Nanobody edits at the surface of a bacterial CULT domain-containing protein

Target sequence: MESDTEVAPDNTVRCAACGHDVTDRRLAIEVSGSHWHRCRNPAGWSFQIGCFSDAPGCSSDGSATDHATWFPGYAWCFAPCGSCGTHLGWWYLGRDTFVGLIVSRIR

Starting nanobody sequence: EVQLVESGGGLVQPGGSLRLSCAASGRISSIDPLGWFRQAPGQEREFVALIKWSDGTADYSDSAKGRFTISRDNAKNTVYLQMNSLKPEDTGVYFCAAIRLSGGARTYWGQGTQVTVSS

Folding the sequences together gives this model.
Amino acid sequence: MESDTEVAPDNTVRCAACGHDVTDRRLAIEVSGSHWHRCRNPAGWSFQIGCFSDAPGCSSDGSATDHATWFPGYAWCFAPCGSCGTHLGWWYLGRDTFVGLIVSRIR
Amino acid sequence: EVQLVESGGGLVQPGGSLRLSCAASGRISSIDPLGWFRQAPGQEREFVALIKWSDGTADYSDSAKGRFTISRDNAKNTVYLQMNSLKPEDTGVYFCAAIRLSGGARTYWGQGTQVTVSS
């Protein structure tokens, strides 16, 4: 029964805190010409994020706002891990919907 | 699918008001939030206002705060945008948006309604 079992590349992106399946590397997209973005919030915290077309393992939290958005034209809301609630990134709501995930909080 | 039909656009003088309507139909059970984006010629579509369908919590872009009010009528599956104190920079096509975050992230759009603010 080995002919049907081939080791596929593990493309699963997981929450670094709890291991919950969050998204898939094949859902990586480029936004504004890059998958990776270094962003700074108004409080002075810096984040490196990767952009994905979807993150089924994230939930959404809070209301949407465009305040201090890193992607002009998009509103954002928090994207916590659907299992443990760790803040993994932000949903961006605009021309399309995508998610920016904090690189240090996924594995 | 989700279908969105906008109405209420038009030509208005600066300082005037318009009320936009968006009727939603189809597979709308997984849709939250709903709202409005706009697009001026040669520019990208931008956020104006969103409302959570479940509890009515509303959010506005910085340019809309204090002048625009988003509201909903759950019985009619309809979202409204009351636009007051309109300015020429509000000119553009206003699109209703329905957003799904669970079960495949996606934005659904209406066909748009033109708003022109000019003397």

The site combines target strands carrying A75, W91, L93 and T97 with loops around D54, S63 to D66, and G94 to D96. The starting nanobody lays CDR3 across D54, W91, L93 and T97, while its CDR2 residue D59 meets target S63 and A64. Its framework also takes part: F37 and W109 rest against the target's G94 loop, F47 covers T65, D66 and A75, and E44 forms a salt bridge with R95.

Numbering is sequential along each chain, not by an antibody scheme. All structures and binding outcomes here come from modeled complexes, not from measurement. Each variant edits the nanobody and is compared with the incumbent, the best design so far.

T107->I, in CDR3, is predicted to impair binding severely. The threonine hydrogen-bonds to target T97 and the backbone of G94, and with isoleucine the complex cannot be modeled reliably. The side chains are similarly branched, so the missing hydroxyl is the likely cause. The starting design remains the incumbent.

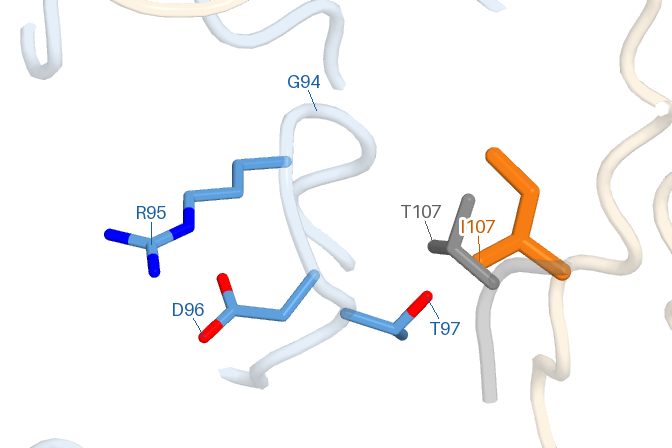
T107->I beside target G94, R95, D96 and T97, with the old side chain gray, the new one orange and target residues blue. Throughout, dashed lines are the polar contacts of just the one model drawn; the discussion ignores those that don't recur across predictions.

With D59->H/R106->H, computed binding falls sharply. Binder D59 hydrogen-bonds to target S63 and the A64 backbone, whereas R106 in CDR3 only grazes T97. The variant has no dependable docked arrangement. D59 has more contacts to lose, but the two edits are not separated, and neither is kept.

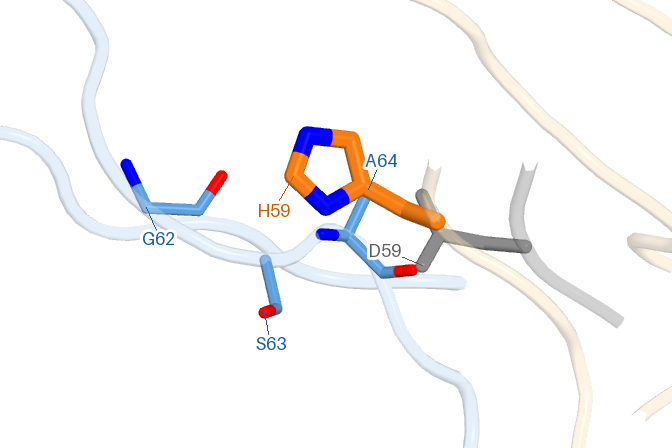
D59->H near target G62, S63 and A64.

Predicted binding is greatly reduced by G104->S/T107->L, both in CDR3, and the placement of the nanobody becomes uncertain. Binder G104 only brushes target D54. Leucine at 107, like isoleucine, cannot hydrogen-bond through its side chain to G94 or T97, which may suffice to explain the loss. The pair is discarded.

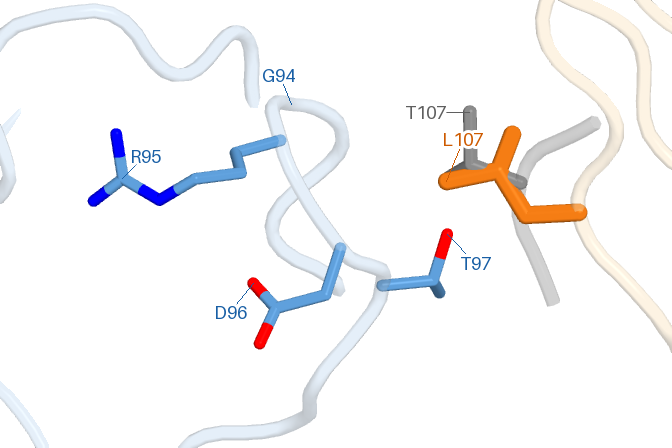
T107->L, laid onto the earlier design's pose, with target G94 to T97.

D59->L/L101->R/G104->T also lowers computed binding steeply. It removes the binder carboxylate next to target S63, puts a charge where CDR3 leucine lay against W91, and enlarges the glycine near D54. No trustworthy model shows which matters most, and the incumbent stands.

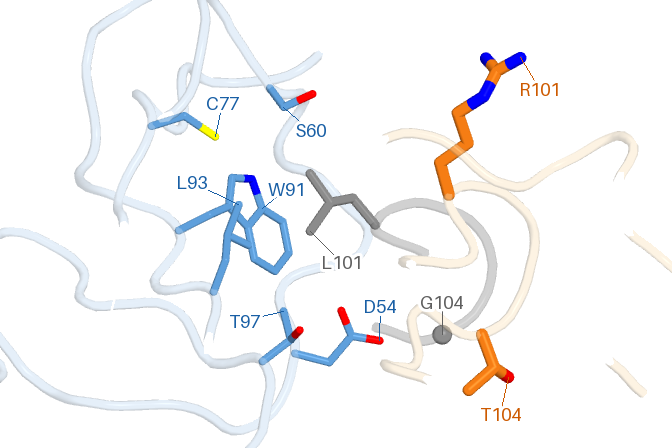
L101->R/G104->T, laid onto the earlier design's pose, with target D54, W91, L93 and T97.

P33->F, in CDR1, is predicted to improve binding greatly. Proline scarcely reaches target L93, but phenylalanine packs against S63, A64, C77 and L93. Binder L50 also gains contact with A64, while D59 gives up its packing and its bond to the A64 backbone. The ring probably covers a largely nonpolar patch that proline leaves open. This variant becomes the incumbent.

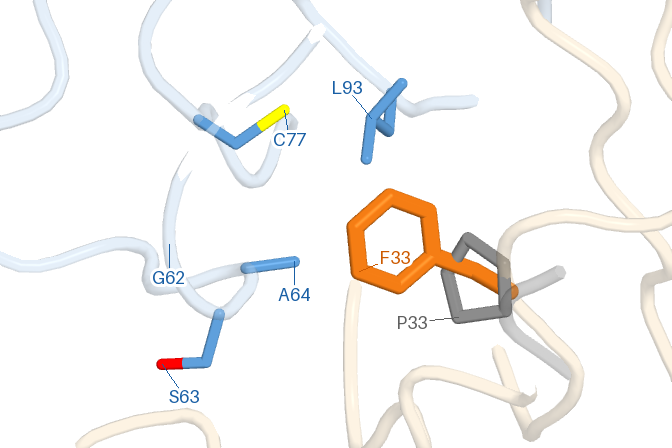
P33->F with target S63, A64, C77 and L93.

For L50->I/D59->K/I99->V, computed binding goes down a long way. In CDR2, I50 keeps target A64 but loses L93, and K59 lies along S63 to T65. The shorter V99 in CDR3 hardly reaches L93, and framework F47 and D62 lose contacts with target T65 and D66, respectively. Thinner coverage of L93 and the charge reversal are both plausible causes. The edits are dropped.

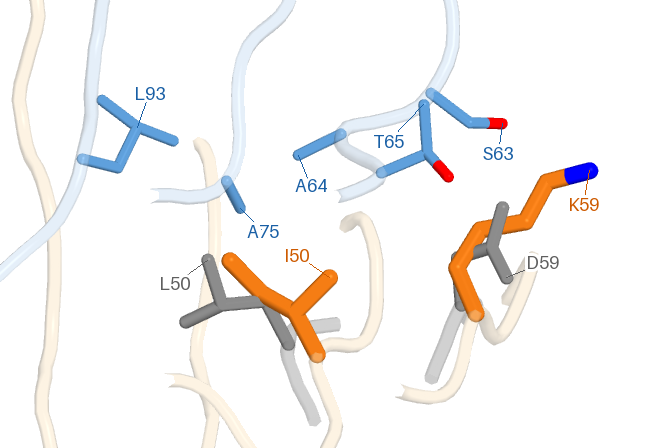
D59->K/L50->I with target S63, A64, T65, A75 and L93.

D59->I alone is predicted to impair binding heavily. The aspartate now makes only glancing contact with target S63 to T65. Isoleucine packs against A64 and binder K52 reaches G62, but F33 loses S63 and A64, and F47 loses T65. The cost may therefore be indirect, arising from how the target loop sits against neighboring binder residues. D59 is retained.

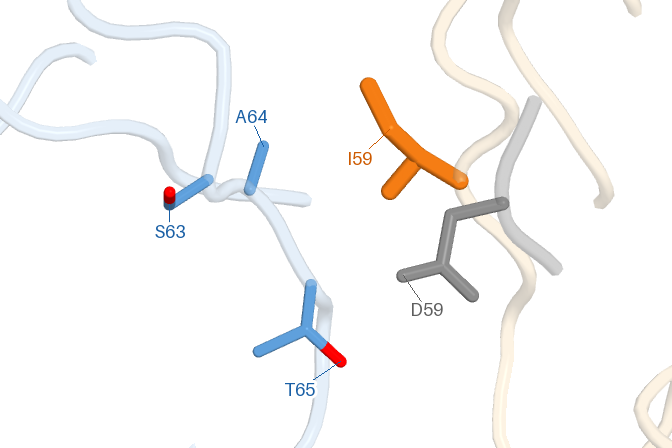
D59->I beside target S63, A64 and T65.

Computed binding goes up with I99->F/T107->Q. Binder F99 packs against target L93 as isoleucine did, and L101 now joins it. The incumbent's T107 hydrogen-bonds only to T97; glutamine keeps that bond, reaches the G94 backbone and rests on D96, although W109 loses its packing on R95. The larger ring and the longer polar side chain could each help, and both pass into the new incumbent.

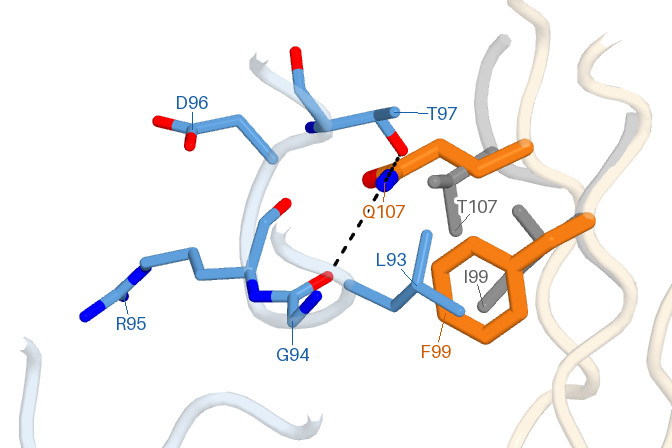
T107->Q/I99->F with target L93 to T97.

S30->R/L34->I/S102->P reduces predicted binding. CDR1 positions 30 and 34 make no lasting target contact before or after. In CDR3, proline adds packing against target P56, C58 and W91 where serine had none, G104 bonds to D54, and Q107 trades the G94 backbone for that of R95. These contacts do not explain the decline, and the variant is set aside.

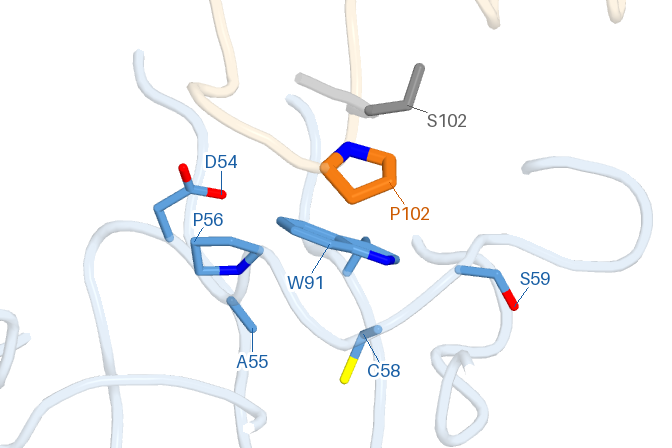
S102->P near target D54, P56, C58 and W91.

Predicted binding is also reduced with T57->D/F99->W/L101->Y. In CDR2, D57 gains a hydrogen bond to target S63. W99 spans L93 and T97, while Y101 keeps W91, exchanges L93 for S60 and hydrogen-bonds to T97. However, framework F37 loses L93, and F47 loses T65 and its backbone bond to G73. The bulkier rings may shift the nanobody on the site, though no edit is isolated. The incumbent is unchanged.

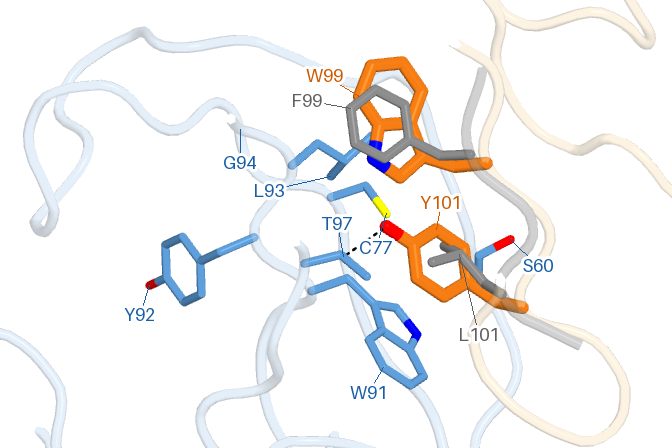
L101->Y/F99->W with target S60, W91, L93 and T97.

D59->Y is predicted to impair binding. In this incumbent, the aspartate hydrogen-bonds to target S63 and packs against S63 and T65. Tyrosine packs against S63 and A64 without that bond, while binder F33 loses S63 and L50 loses A64. As with isoleucine, the replacement seems to disturb its neighbors' hold on the loop, and it is not adopted.

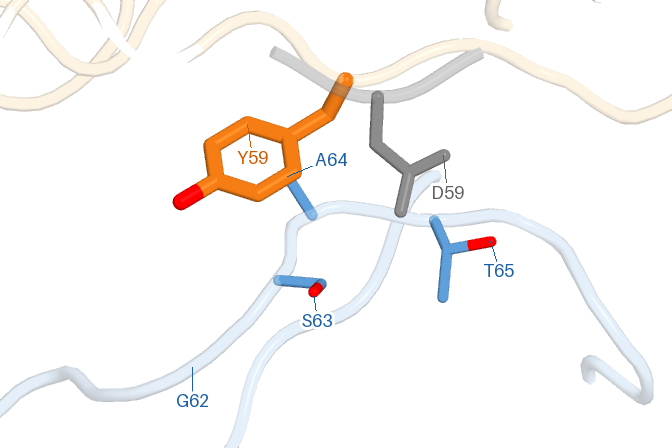
D59->Y beside target G62 to T65.

With S30->R/L50->I/Q107->T, predicted binding is improved. Binder R30 stays clear of the target, and I50 meets A64 as leucine did. The restored T107 hydrogen-bonds to the backbone of target G94, D96 and T97 and to the T97 side chain, and packs against R95 and D96. Binder K52 and D59 gain bonds to the G62 backbone and T65, though F37 and F47 lose some contacts. The close fit of threonine is an attractive explanation, but it is not tested alone. The new incumbent carries all three edits.

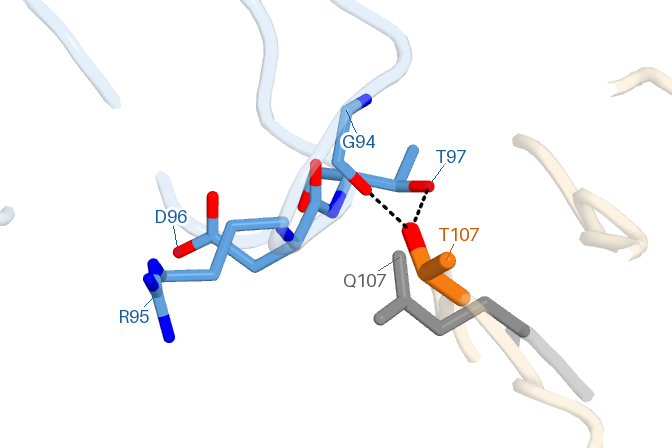
Q107->T with target G94 to T97.

I50->L/L101->I/S102->G leaves predicted binding essentially unchanged. Binder L50 still meets target A64, and I101 keeps W91 while adding S60. The incumbent's S102 packs against P56 and W91 and hydrogen-bonds to the C58 backbone, whereas glycine only skims this surface. Either those serine contacts matter little or gains elsewhere offset them, such as binder F47 returning to T65. The incumbent is kept.

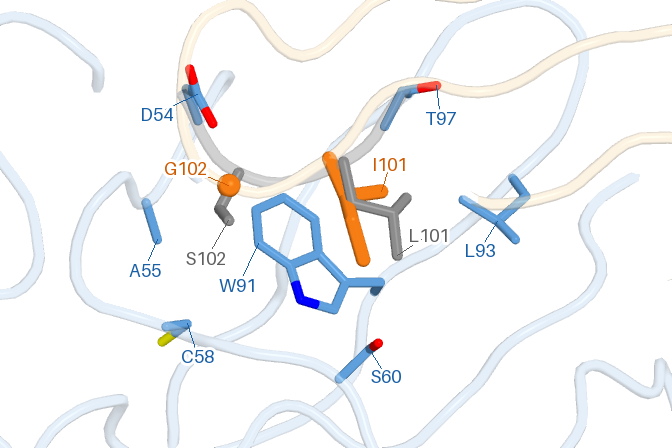
S102->G/L101->I with target D54, C58, S60 and W91.

Computed binding goes down for G103->I/T107->Y. Binder G103 makes a backbone hydrogen bond to target D54; isoleucine makes no lasting contact, and neighboring S102 loses P56, C58 and W91. Tyrosine lies against D96 and T97 without any of threonine's hydrogen bonds. CDR3 thus appears loosened in two places, and neither edit is carried forward.

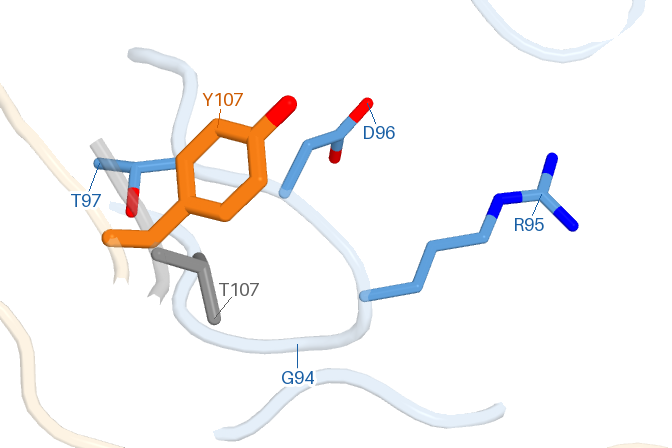
T107->Y with target G94 to T97.

T57->N/G103->S/T107->K is predicted to impair binding substantially. Binder N57 gains a hydrogen bond to target S63. K107 forms a salt bridge with D96 and bonds to the R95 backbone, but gives up the bonds to G94 and T97. S103 loses D54, and S102 again loses its contacts. The new charge pair evidently does not make up for the other changes, so the incumbent stays.

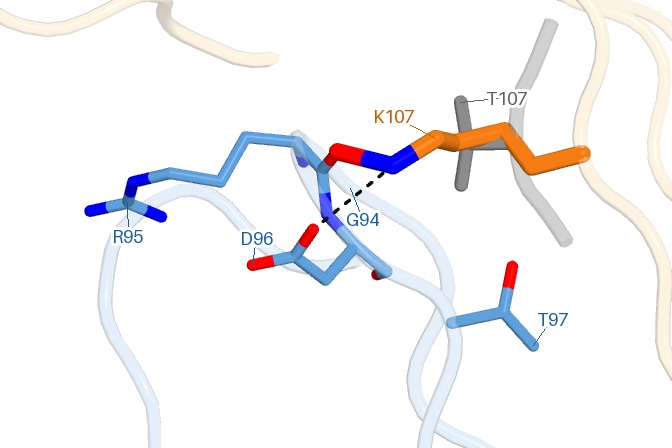
T107->K with target G94 to T97.

F33->V/R100->K/L101->A causes a large drop in computed binding and yields no credible complex. Binder R100 has only marginal contact with target T97, but the other edits shrink the side chains covering C77, L93 and W91. Lost nonpolar packing is the probable cause, consistent with the earlier effect of introducing F33. The variant is rejected.

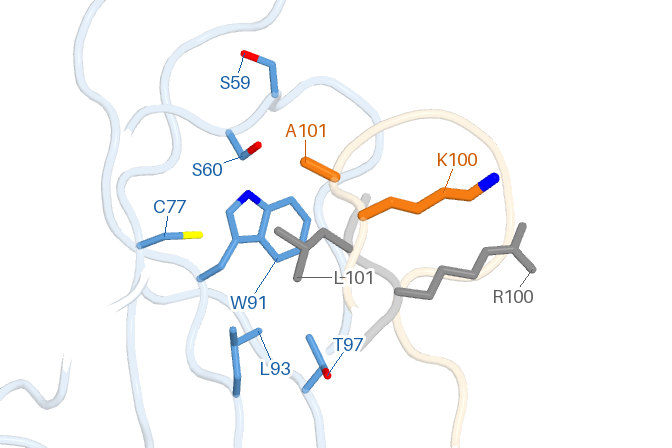
L101->A/R100->K with target S60, W91, L93 and T97.

Under G104->K/T107->Q, predicted binding is much reduced. The incumbent's G104 bonds through its backbone to target D54, whereas lysine makes no lasting contact despite its complementary charge. Binder A105 loses its packing on D54, and S102 turns from P56 and C58 to bond with D54. Q107 preserves bonds to G94, D96 and T97. Because glutamine was tolerated earlier, a reshaped CDR3 tip is the likelier cause, though this is unproven. The incumbent remains.

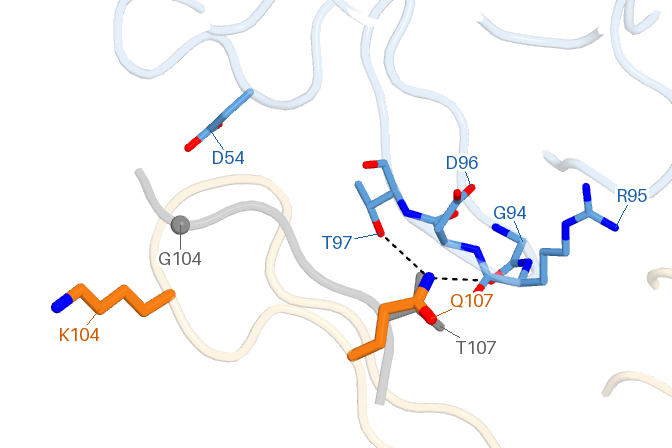
T107->Q/G104->K with target D54 and G94 to T97.

The best design overall is the one produced by S30->R/L50->I/Q107->T. It differs from the start by S30->R/P33->F/L50->I/I99->F, its interface is modeled with confidence, and its predicted binding is far better.

Final nanobody sequence: EVQLVESGGGLVQPGGSLRLSCAASGRISRIDFLGWFRQAPGQEREFVAIIKWSDGTADYSDSAKGRFTISRDNAKNTVYLQMNSLKPEDTGVYFCAAFRLSGGARTYWGQGTQVTVSS

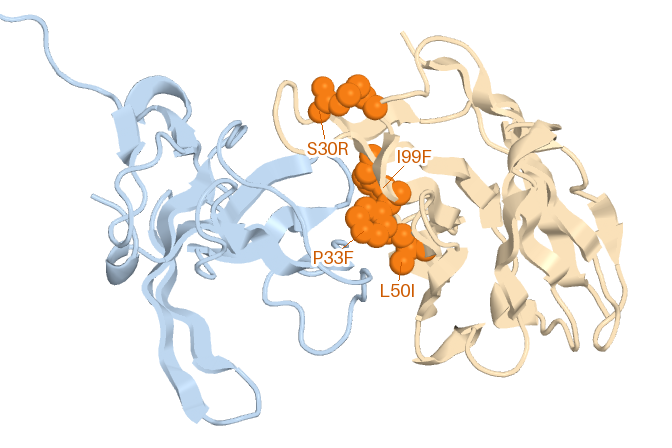
The whole final complex, with the target pale blue, the binder pale orange and side chains that differ from the start as orange spheres.

The predictions favor a binder that covers the target's nonpolar patch at C77, W91 and L93. Phenylalanine at binder position 33 has the clearest support, since it helps as a single edit. F99 and leucine or isoleucine at 101 complete the cover, and variants that shrink these residues, or combine tryptophan at 99 with tyrosine at 101, fare worse. Framework F37, E44, F47 and W109 support the interface throughout, although they are never edited.

Around that patch, the predictions favor compact polar residues and an unobstructed CDR3 tip. Position 107 suits threonine, or in one setting glutamine, hydrogen-bonding to the target's G94 to T97 segment; variants with aliphatic, aromatic or positively charged replacements all lose predicted binding. Aspartate is preferred at 59, beside target S63 to T65. Glycines at 103 and 104 bring the binder backbone to target D54, and every variant replacing either does worse, though always alongside other edits. Extra contacts, even a salt bridge, are best avoided when they come at the expense of this arrangement.